# Tuning an antibody against UPF0125 protein EHM84_08790

The target, UPF0125 protein EHM84_08790 from Gammaproteobacteria: MERPDASRSFVRVVYALPDRQEIVDVAAEPDMSVATAVERSGLVKRFPEIATRPLACAIFGQPAALARKVRPGDRVEILRPLSIDPKEQRRQAAARSRARPKAQ

The starting antibody Fv: VH: EVQLVQSGAEVKKPGESLKISCKGSGYNFAKSAIGWVRQMPGKGLEWMGLILLEYNEIEYSPSFQGQVTISADKSITTAYLQWSSLKASDTAMYYCARVELKHYGALKSWGQGTLVTVSS VL: DIVMTQTPLSSPVTLGQPASISCRSSQSLLGLFNLYYFSWLQQRPGQPPRLLIYEASNRDSGVPDRFSGSGAGTDFTLKISRVEAEDVGVYYCMQYVNYPRTFGGGTKVEIK

Modelled complex:
């Protein structure tokens, strides 16, 4: 459940791990890019593996270039690779049977 | 001290399977990444792919997608590179390297290499 | 794929003299945080590669200060201020800004 004023003043940056989401609200500024929002989120420092691959992002499920300007209320998702070891894929599927509620 | 110790040299025939290993020590293996690099005889270095060990997420270089399998067993701090059917062209030195997450992907620690010889 | 072109292919050098190795990329290696995702590796004869320089200009720990990296955009240089006998080997550049990672073809440094 987001606060109404936070939606107007923030861009939400999301990194979805197999068993949870990491969500950071970044203050919206004029001419802020997707890249800047990701950098200011601190998620790359917390999850350095993000920088070991080309950064790919989406805004509300649509691919977004790093230079694209963000707007208050945008949800920027840092994308992950799709290839997973089949054994690990089965373990993650079992963990997801405890589906997390939507972010509040 | 960080160490990556690879399995010993292998001599195989075309069509045989092979799994080589890279055992890490001296760091938190489960929260790290291991990359694989091929060096054909007398040639340069080629990136094969990596495994991010926390969730066993794998990224293959396009040239190696479908040609090899990268995997790991975190309980024994070991990464693997595997062929289901070797070809003579797989003759090469294979290195594992620790992808340094603090420096966003530099290849800081290297194994000693595993020489694989595939001859008809 | 980003193409990494090294020159020269071979660099014979008199002991104590400088050596300079160039690496050019087919596109900019600038990434997040205004860092260059670019490394120099050394491979001595019969040994695995060893990291020398990361982020274009930072020496890895234990690397002598006679090694220095510089460059920006698409043009990068490794310099050895005074070549020693232990510096013989093949030097590789590598980019890790974009998928897949790619290496230069190598530069052999040898004593003449």
């Amino acid at each position: 459940m987001e606060r109404p004023d936070a939606s107007r003043s923030f861009v939400r940056v999301v990194y979805a791990l197999p068993d949870r989401q990491e969500i950071v609200d970044v203050a919206a500024e004029p001419d802020m890019s997707v890249a800047t929002a990701v950098e200011r989120s601190g998620l790359v420092k917390r999850f350095p593996e993000i920088a070991t691959r080309p950064l790919a992002c989406a805004i509300f499920g649509q691919p977004a270039a790093l230079a694209r300007k963000v707007r208050p209320g945008d949800r920027v998702e840092i994308l992950r690779p799709l290839s997973i070891d089949p054994k690990e894929q089965r373990r993650q599927a079992a963990a997801r049977s405890r589906a997390r509620p939507k972010a509040q | 001290e960080v160490q990556l110790v690879q399995s010993g040299a292998e001599v195989k025939k075309p069509g045989e399977s092979l799994k080589i290993s890279c055992k890490g020590s001296g760091y938190n293996f489960a929260k790290s990444a291991i990359g694989w690099v091929r060096q054909m005889p007398g040639k340069g270095l080629e990136w094969m792919g990596l495994i991010l060990l926390e969730y066993n997420e794998i990224e293959y270089s396009p040239s190696f997608q479908g040609q090899v399998t990268i995997s790991a067993d975190k309980s024994i701090t070991t990464a693997y590179l595997q062929w289901s059917s070797l070809k003579a062209s797989d003759t090469a030195m294979y290195y594992c390297a620790r992808v340094e997450l603090k420096h966003y992907g530099a290849l800081k620690s290297w194994g000693q290499g595993t020489l694989v010889t595939v001859s008809s | 794929d980003i193409v990494m072109t090294q020159t020269p292919l071979s660099s014979p050098v008199t002991l104590g003299q400088p050596a300079s190795i160039s690496c050019r990329s087919s596109q900019s290696l600038l990434g997040l945080f205004n860092l260059y995702y670019f490394s120099w590796l050394q491979q001595r004869p019969g040994q695995p590669p060893r990291l020398l320089i990361y982020e274009a200009s930072n020496r890895d720990s234990g690397v002598p200060d006679r090694f220095s990296g510089s460059g920006a955009g698409t043009d990068f240089t490794l310099k050895i201020s005074r070549v020693e006998a232990e510096d013989v080997g093949v030097y590789y550049c590598m980019q890790y800004v974009n998928y897949p990672r790619t290496f230069g073809g190598g530069t052999k440094v040898e004593i003449k």

The site centres on the target's stretch from Ala35 to Leu55, where helices and a loop mix nonpolar residues (Val44, Ala51, Leu55) with charged ones (Glu39, Glu49, Arg53). Target Leu17, Pro18, Asp19 and Arg80 extend it.

Antibody residues are marked HC (heavy chain) or LC (light chain), and numbering runs sequentially along each chain. Every structure and outcome here is computed, with no experiment to confirm it.

1. What does HC Y104M do in CDR-H3? Prediction: it ranks about the same as the start, which remains the running best. The tyrosine rests against target Val44 and Ala51, while methionine keeps only Ala51. The ring's contact with Val44 therefore seems dispensable.

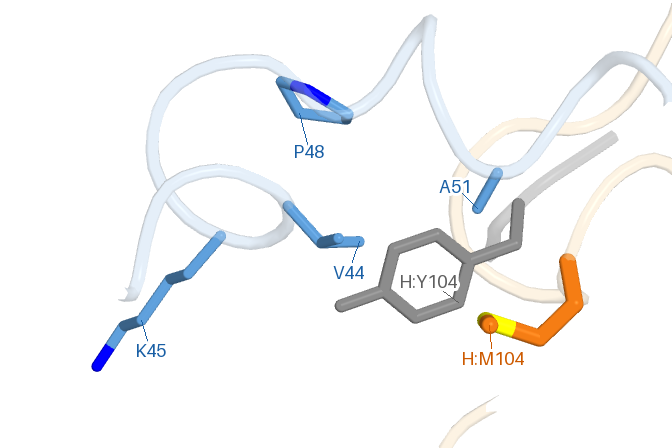
HC Y104M, with the old side chain in gray, the new one in orange, and target Val44, Lys45, Pro48 and Ala51 in blue. Throughout, dashed lines are the polar contacts of just the one model drawn; the text counts only contacts that most of the models share.

2. How does LC L32K + LC Y99W fare? Prediction: the pair ranks worse. LC Leu32 lies against target Ala35, Glu39 and Leu55, and LC Tyr99 against target Pro54, but the variant cannot be placed reliably. Lysine's charge may suit that partly nonpolar patch poorly, or tryptophan may be too bulky.

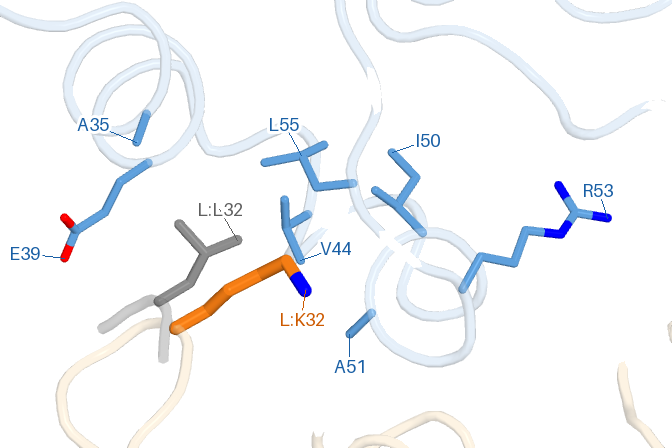
LC L32K among target residues including Ala35, Glu39 and Leu55.

3. What about HC E57V + LC L32W? Prediction: this ranks worse than the running best. Valine cannot form the salt bridge that HC Glu57 makes with target Arg80, and tryptophan may crowd the space LC Leu32 fills beside target Leu55. The new arrangement is uncertain, and either change could be responsible.

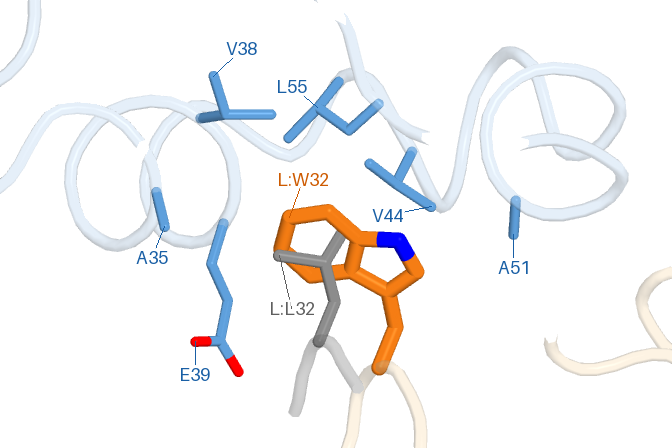
LC L32W near target Ala35, Val38, Glu39 and Leu55.

4. Where does HC L53I + LC Y99E land? Prediction: it ranks worse. HC Leu53 has no stable contact with the target, whereas LC Tyr99 leans on target Pro54. Trading a ring for a charge beside proline is a plausible cost, though the changes are not separated and their new contacts are unresolved.

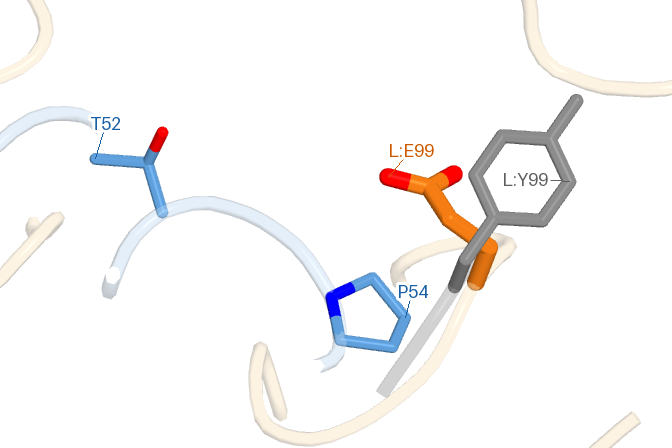
LC Y99E laid onto the earlier design's pose, beside target Thr52 and Pro54.

5. What follows from HC Y55F + HC Y104M? Prediction: the ranking holds roughly level. In CDR-H2, HC Tyr55 touches target Leu17, Pro18 and Asp19 and hydrogen-bonds to Asp19 and Arg20. Phenylalanine loses those bonds and Leu17, but meets target Gln92 and forms a backbone hydrogen bond there, perhaps in compensation. HC Met104 again keeps only target Ala51, and HC Ile58 leaves target Asp85.

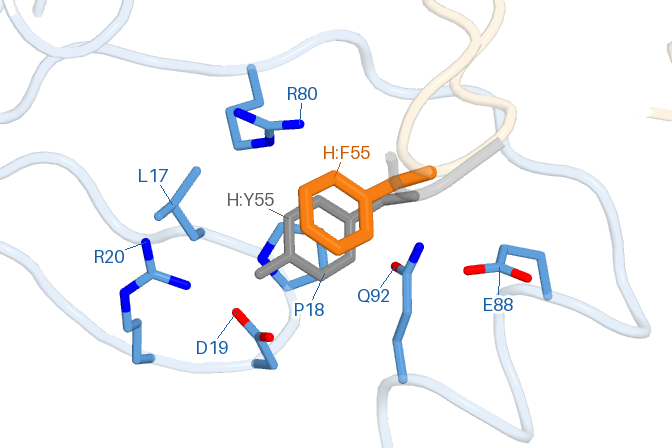
HC Y55F with target Leu17, Pro18, Asp19, Arg20 and Gln92.

6. Does HC K102E + HC Y104H alter the picture? Prediction: it ranks about the same. Neither lysine nor glutamate at HC 102 steadily engages the target, which may be why reversing the charge is tolerated. Histidine at HC 104 behaves like methionine, holding target Ala51 and releasing Val44.

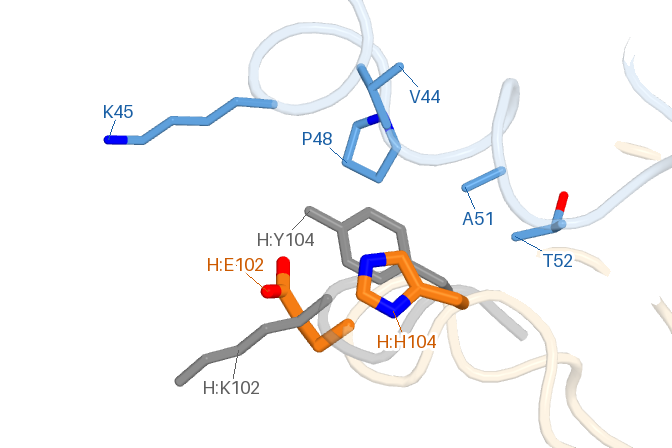
HC K102E + HC Y104H near target Val44, Pro48, Ala51 and Thr52.

7. What happens with LC D60A in CDR-L2? Prediction: the ranking is essentially unchanged. Neither aspartate nor alanine makes a lasting target contact, so this charge appears to matter little to the interface.

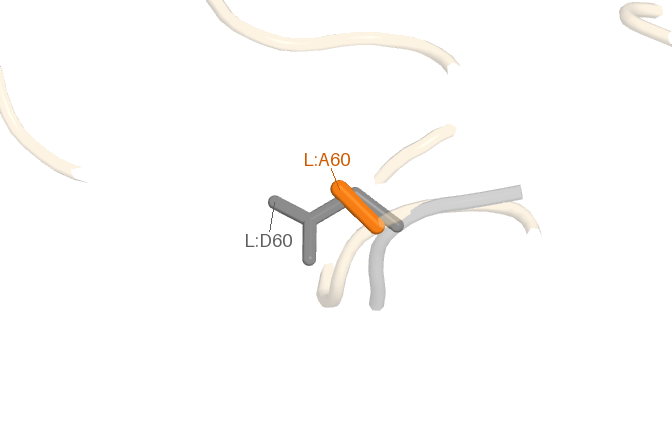
LC D60A, with no target residue close enough to draw.

8. How does HC Y55R + HC G105L compare? Prediction: the variant ranks worse. Arginine replaces the ring lying on target Leu17 and Pro18 with a flexible, charged chain. Leucine adds bulk where HC Gly105 just grazes target Thr52, and could strain the loop. Without a dependable structure, both remain possible causes.

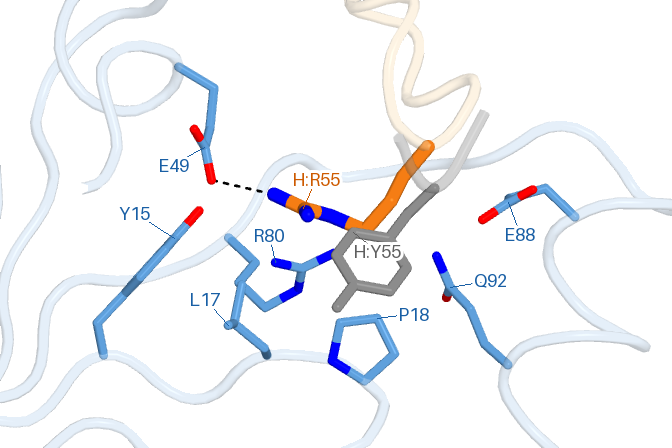
HC Y55R among target residues including Leu17, Pro18 and Arg80.

9. What does LC Y37T do in CDR-L1? Prediction: it ranks worse, leaving the start as the running best. The tyrosine only brushes target Ala51, and the threonine variant has no clear placement. So faint a contact explains little; a short, polar side chain may support the surrounding loop less well.

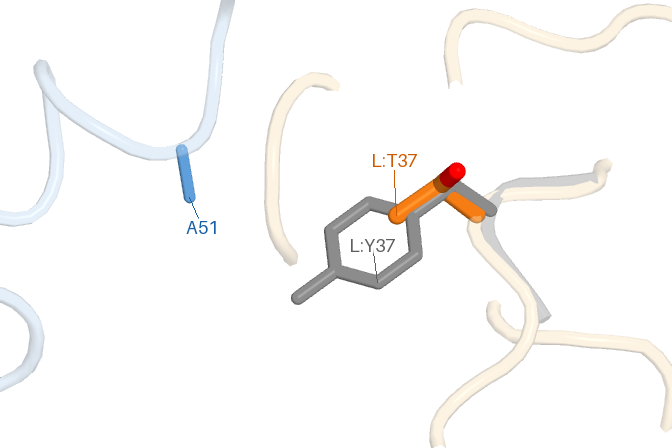
LC Y37T beside target Ala51.

10. And HC Y104F? Prediction: it ranks roughly level with the running best. Phenylalanine retains target Ala51 but not Val44, and HC Ile58 loses touch with target Asp85. As with methionine and histidine, the tyrosine hydroxyl seems unnecessary here.

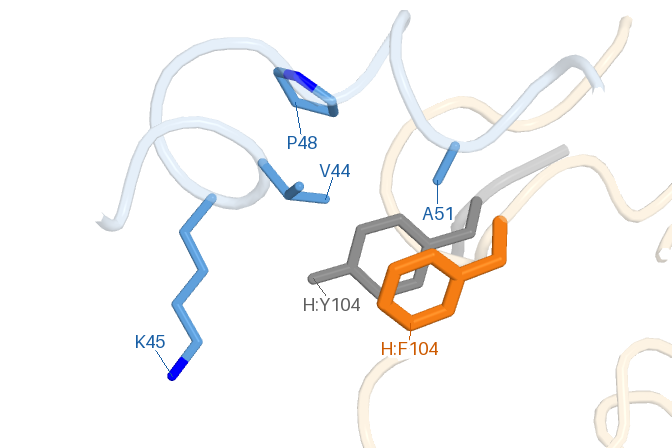
HC Y104F with target Val44, Lys45, Pro48 and Ala51.

11. What comes of LC G31Y? Prediction: it ranks better and becomes the running best. Glycine makes no consistent target contact, while tyrosine reaches the backbone of target Leu55 with a hydrogen bond. Nearby, LC Phe33 gains contact with target Lys45. The large side chain probably fills unused space and helps seat CDR-L1.

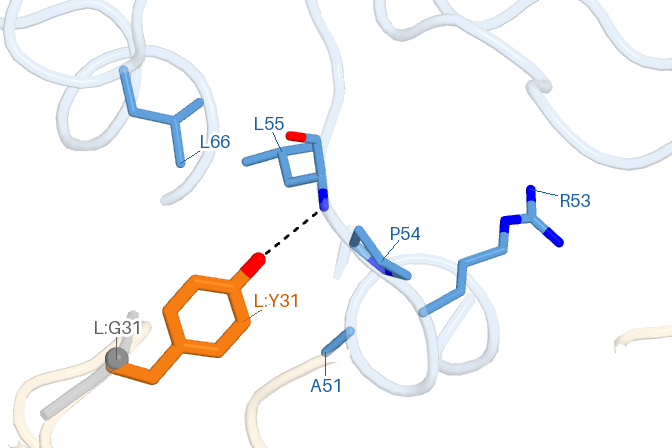
LC G31Y near target Ala51, Arg53, Pro54, Leu55 and Leu66.

12. How does HC K102R + LC L32H fare on this new background? Prediction: it ranks far worse. HC Lys102 merely skims target Pro48, while LC Leu32 now nestles against target Glu39, Ala51 and Leu55. The variant's contacts cannot be assigned. Polar histidine in place of leucine is the likelier cause, though LC 32 is not tested alone.

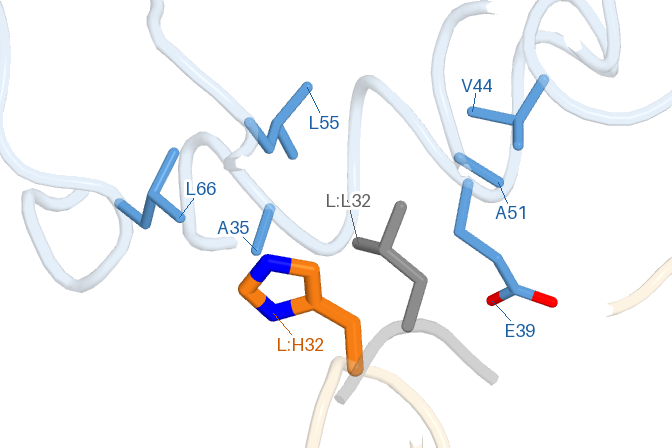
LC L32H among target residues including Glu39, Ala51 and Leu55.

13. What is the effect of LC F33N? Prediction: this single change ranks far worse. LC Phe33 lies across target Glu39, Val44 and Lys45, with a backbone hydrogen bond to Glu39. Its ring likely covers the valine and the carbon stems of the charged residues. Small, polar asparagine offers little such cover, and no trustworthy arrangement emerges.

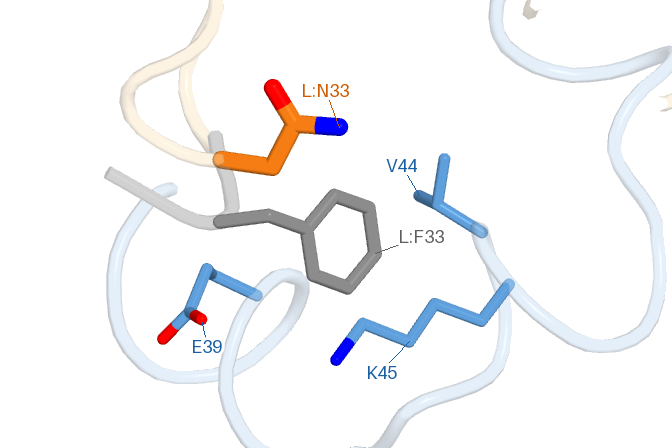
LC F33N beside target Glu39, Val44 and Lys45.

14. What about LC F33E at the same spot? Prediction: glutamate also ranks far worse. It could in principle pair with target Lys45, but it removes the ring from target Val44 and may repel target Glu39. Its placement is uncertain, and the lost nonpolar surface is the simplest explanation for both replacements.

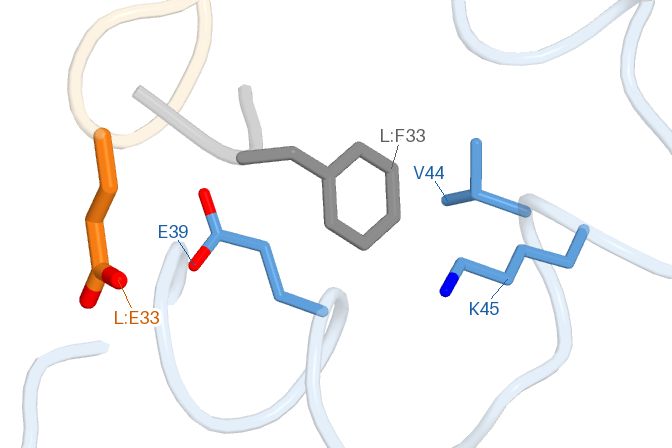
LC F33E laid onto the earlier design's pose, with target Glu39, Val44 and Lys45.

15. Where does LC Y31L land? Prediction: it ranks worse, so tyrosine stays. Leucine cannot make the side-chain hydrogen bond to target Leu55 and only grazes target Leu66. HC Val99 picks up target Thr52, evidently without making up the difference. Nonpolar bulk alone seems insufficient at LC 31.

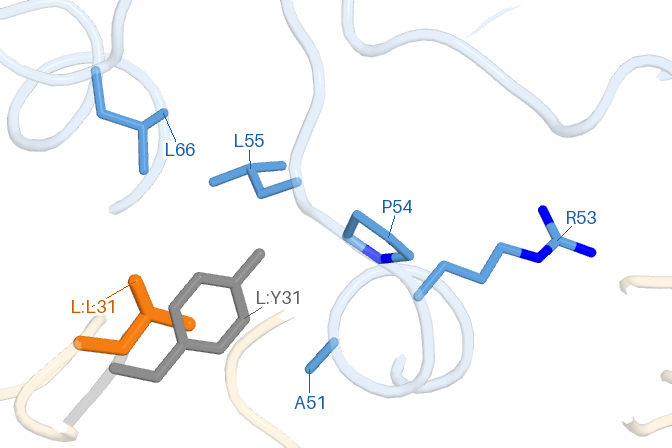
LC Y31L near target Ala51, Pro54, Leu55 and Leu66.

16. What does LC Y37L do? Prediction: it ranks better and is carried forward. Like tyrosine, leucine scarcely reaches target Ala51, but its neighbours shift. LC Tyr31 settles onto target Val44 and Ala51, and LC Leu32 regains target Ala35. Hydrogen bonds to the target backbone are lost, from LC Tyr31 to Leu55 and from LC Arg101 to Thr52. Leucine, larger and greasier than threonine, may support a snugger loop fit that outweighs those bonds.

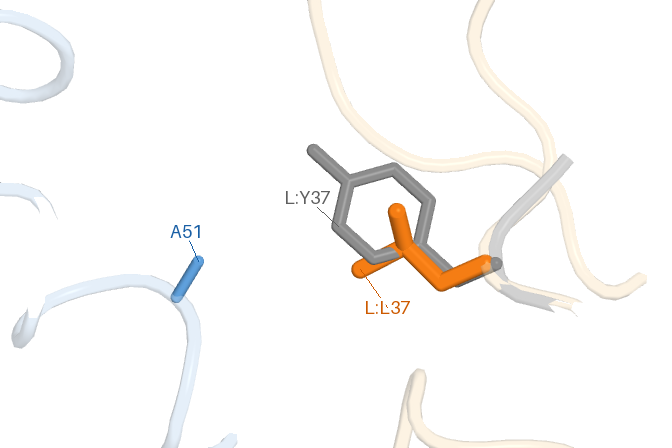
LC Y37L beside target Ala51.

17. How does HC L50F + LC Y99I compare? Prediction: the pair ranks better, and both changes are kept. Phenylalanine presses against target Thr52, which leucine hardly reaches, and isoleucine at LC 99 trades target Pro54 for Arg53. HC Glu57 gains contact with target Arg53, HC Tyr104 gains target Pro48, and LC Arg101 recovers its hydrogen bond to target Thr52. Meanwhile HC Leu52 leaves target Glu49, and LC Tyr31 leaves target Val44. A closer fit around target Thr52 and Arg53 may explain the gain, but neither change can be credited alone.

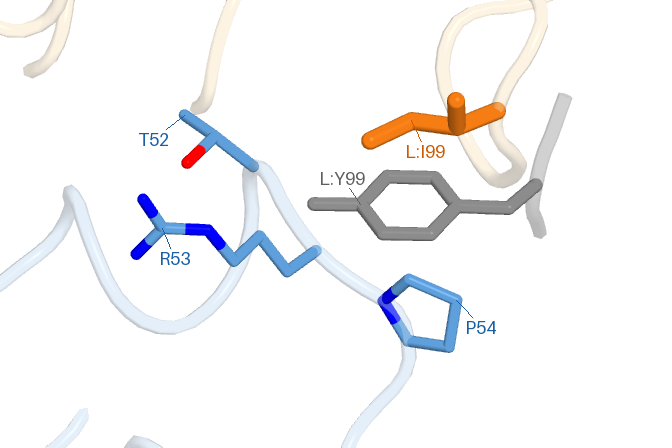
LC Y99I with target Thr52, Arg53 and Pro54.

The overall best design carries HC L50F + LC G31Y + LC Y37L + LC Y99I. It ranks far better than the start, and its interface is predicted with confidence.

Its sequence: VH: EVQLVQSGAEVKKPGESLKISCKGSGYNFAKSAIGWVRQMPGKGLEWMGFILLEYNEIEYSPSFQGQVTISADKSITTAYLQWSSLKASDTAMYYCARVELKHYGALKSWGQGTLVTVSS VL: DIVMTQTPLSSPVTLGQPASISCRSSQSLLYLFNLYLFSWLQQRPGQPPRLLIYEASNRDSGVPDRFSGSGAGTDFTLKISRVEAEDVGVYYCMQYVNIPRTFGGGTKVEIK

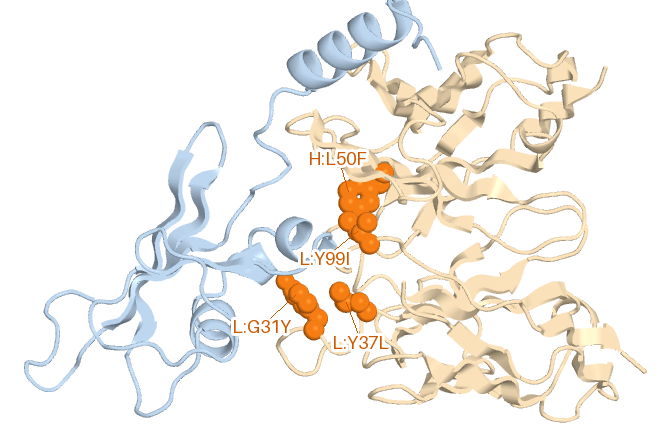
The whole final complex, with the target in pale blue, the antibody in pale orange and the changed side chains as orange spheres.

For this target, the predictions favor a largely nonpolar CDR-L1. That means tyrosine at LC 31 against target Ala51, leucine at LC 32 against target Val38, Glu39 and Leu55, and phenylalanine at LC 33 across target Glu39, Val44 and Lys45. Leucine at LC 37 appears to help indirectly.

Around target Thr52 and Arg53, they favor HC Phe50 together with LC Ile99, with LC Arg101 bonding to the target backbone. Acidic HC Glu57 and HC Glu59 form modelled salt bridges with target Arg53, and the former also with target Arg80. HC Leu101 rests on target Glu49. Either tyrosine or phenylalanine suits HC 55 beside target Pro18, while HC 104 accepts several sizeable side chains.

The clearest things to avoid are asparagine or glutamate at LC 33, threonine at LC 37, and glycine or leucine at LC 31. Replacing LC Leu32 also looks risky, although that evidence comes entirely from paired changes.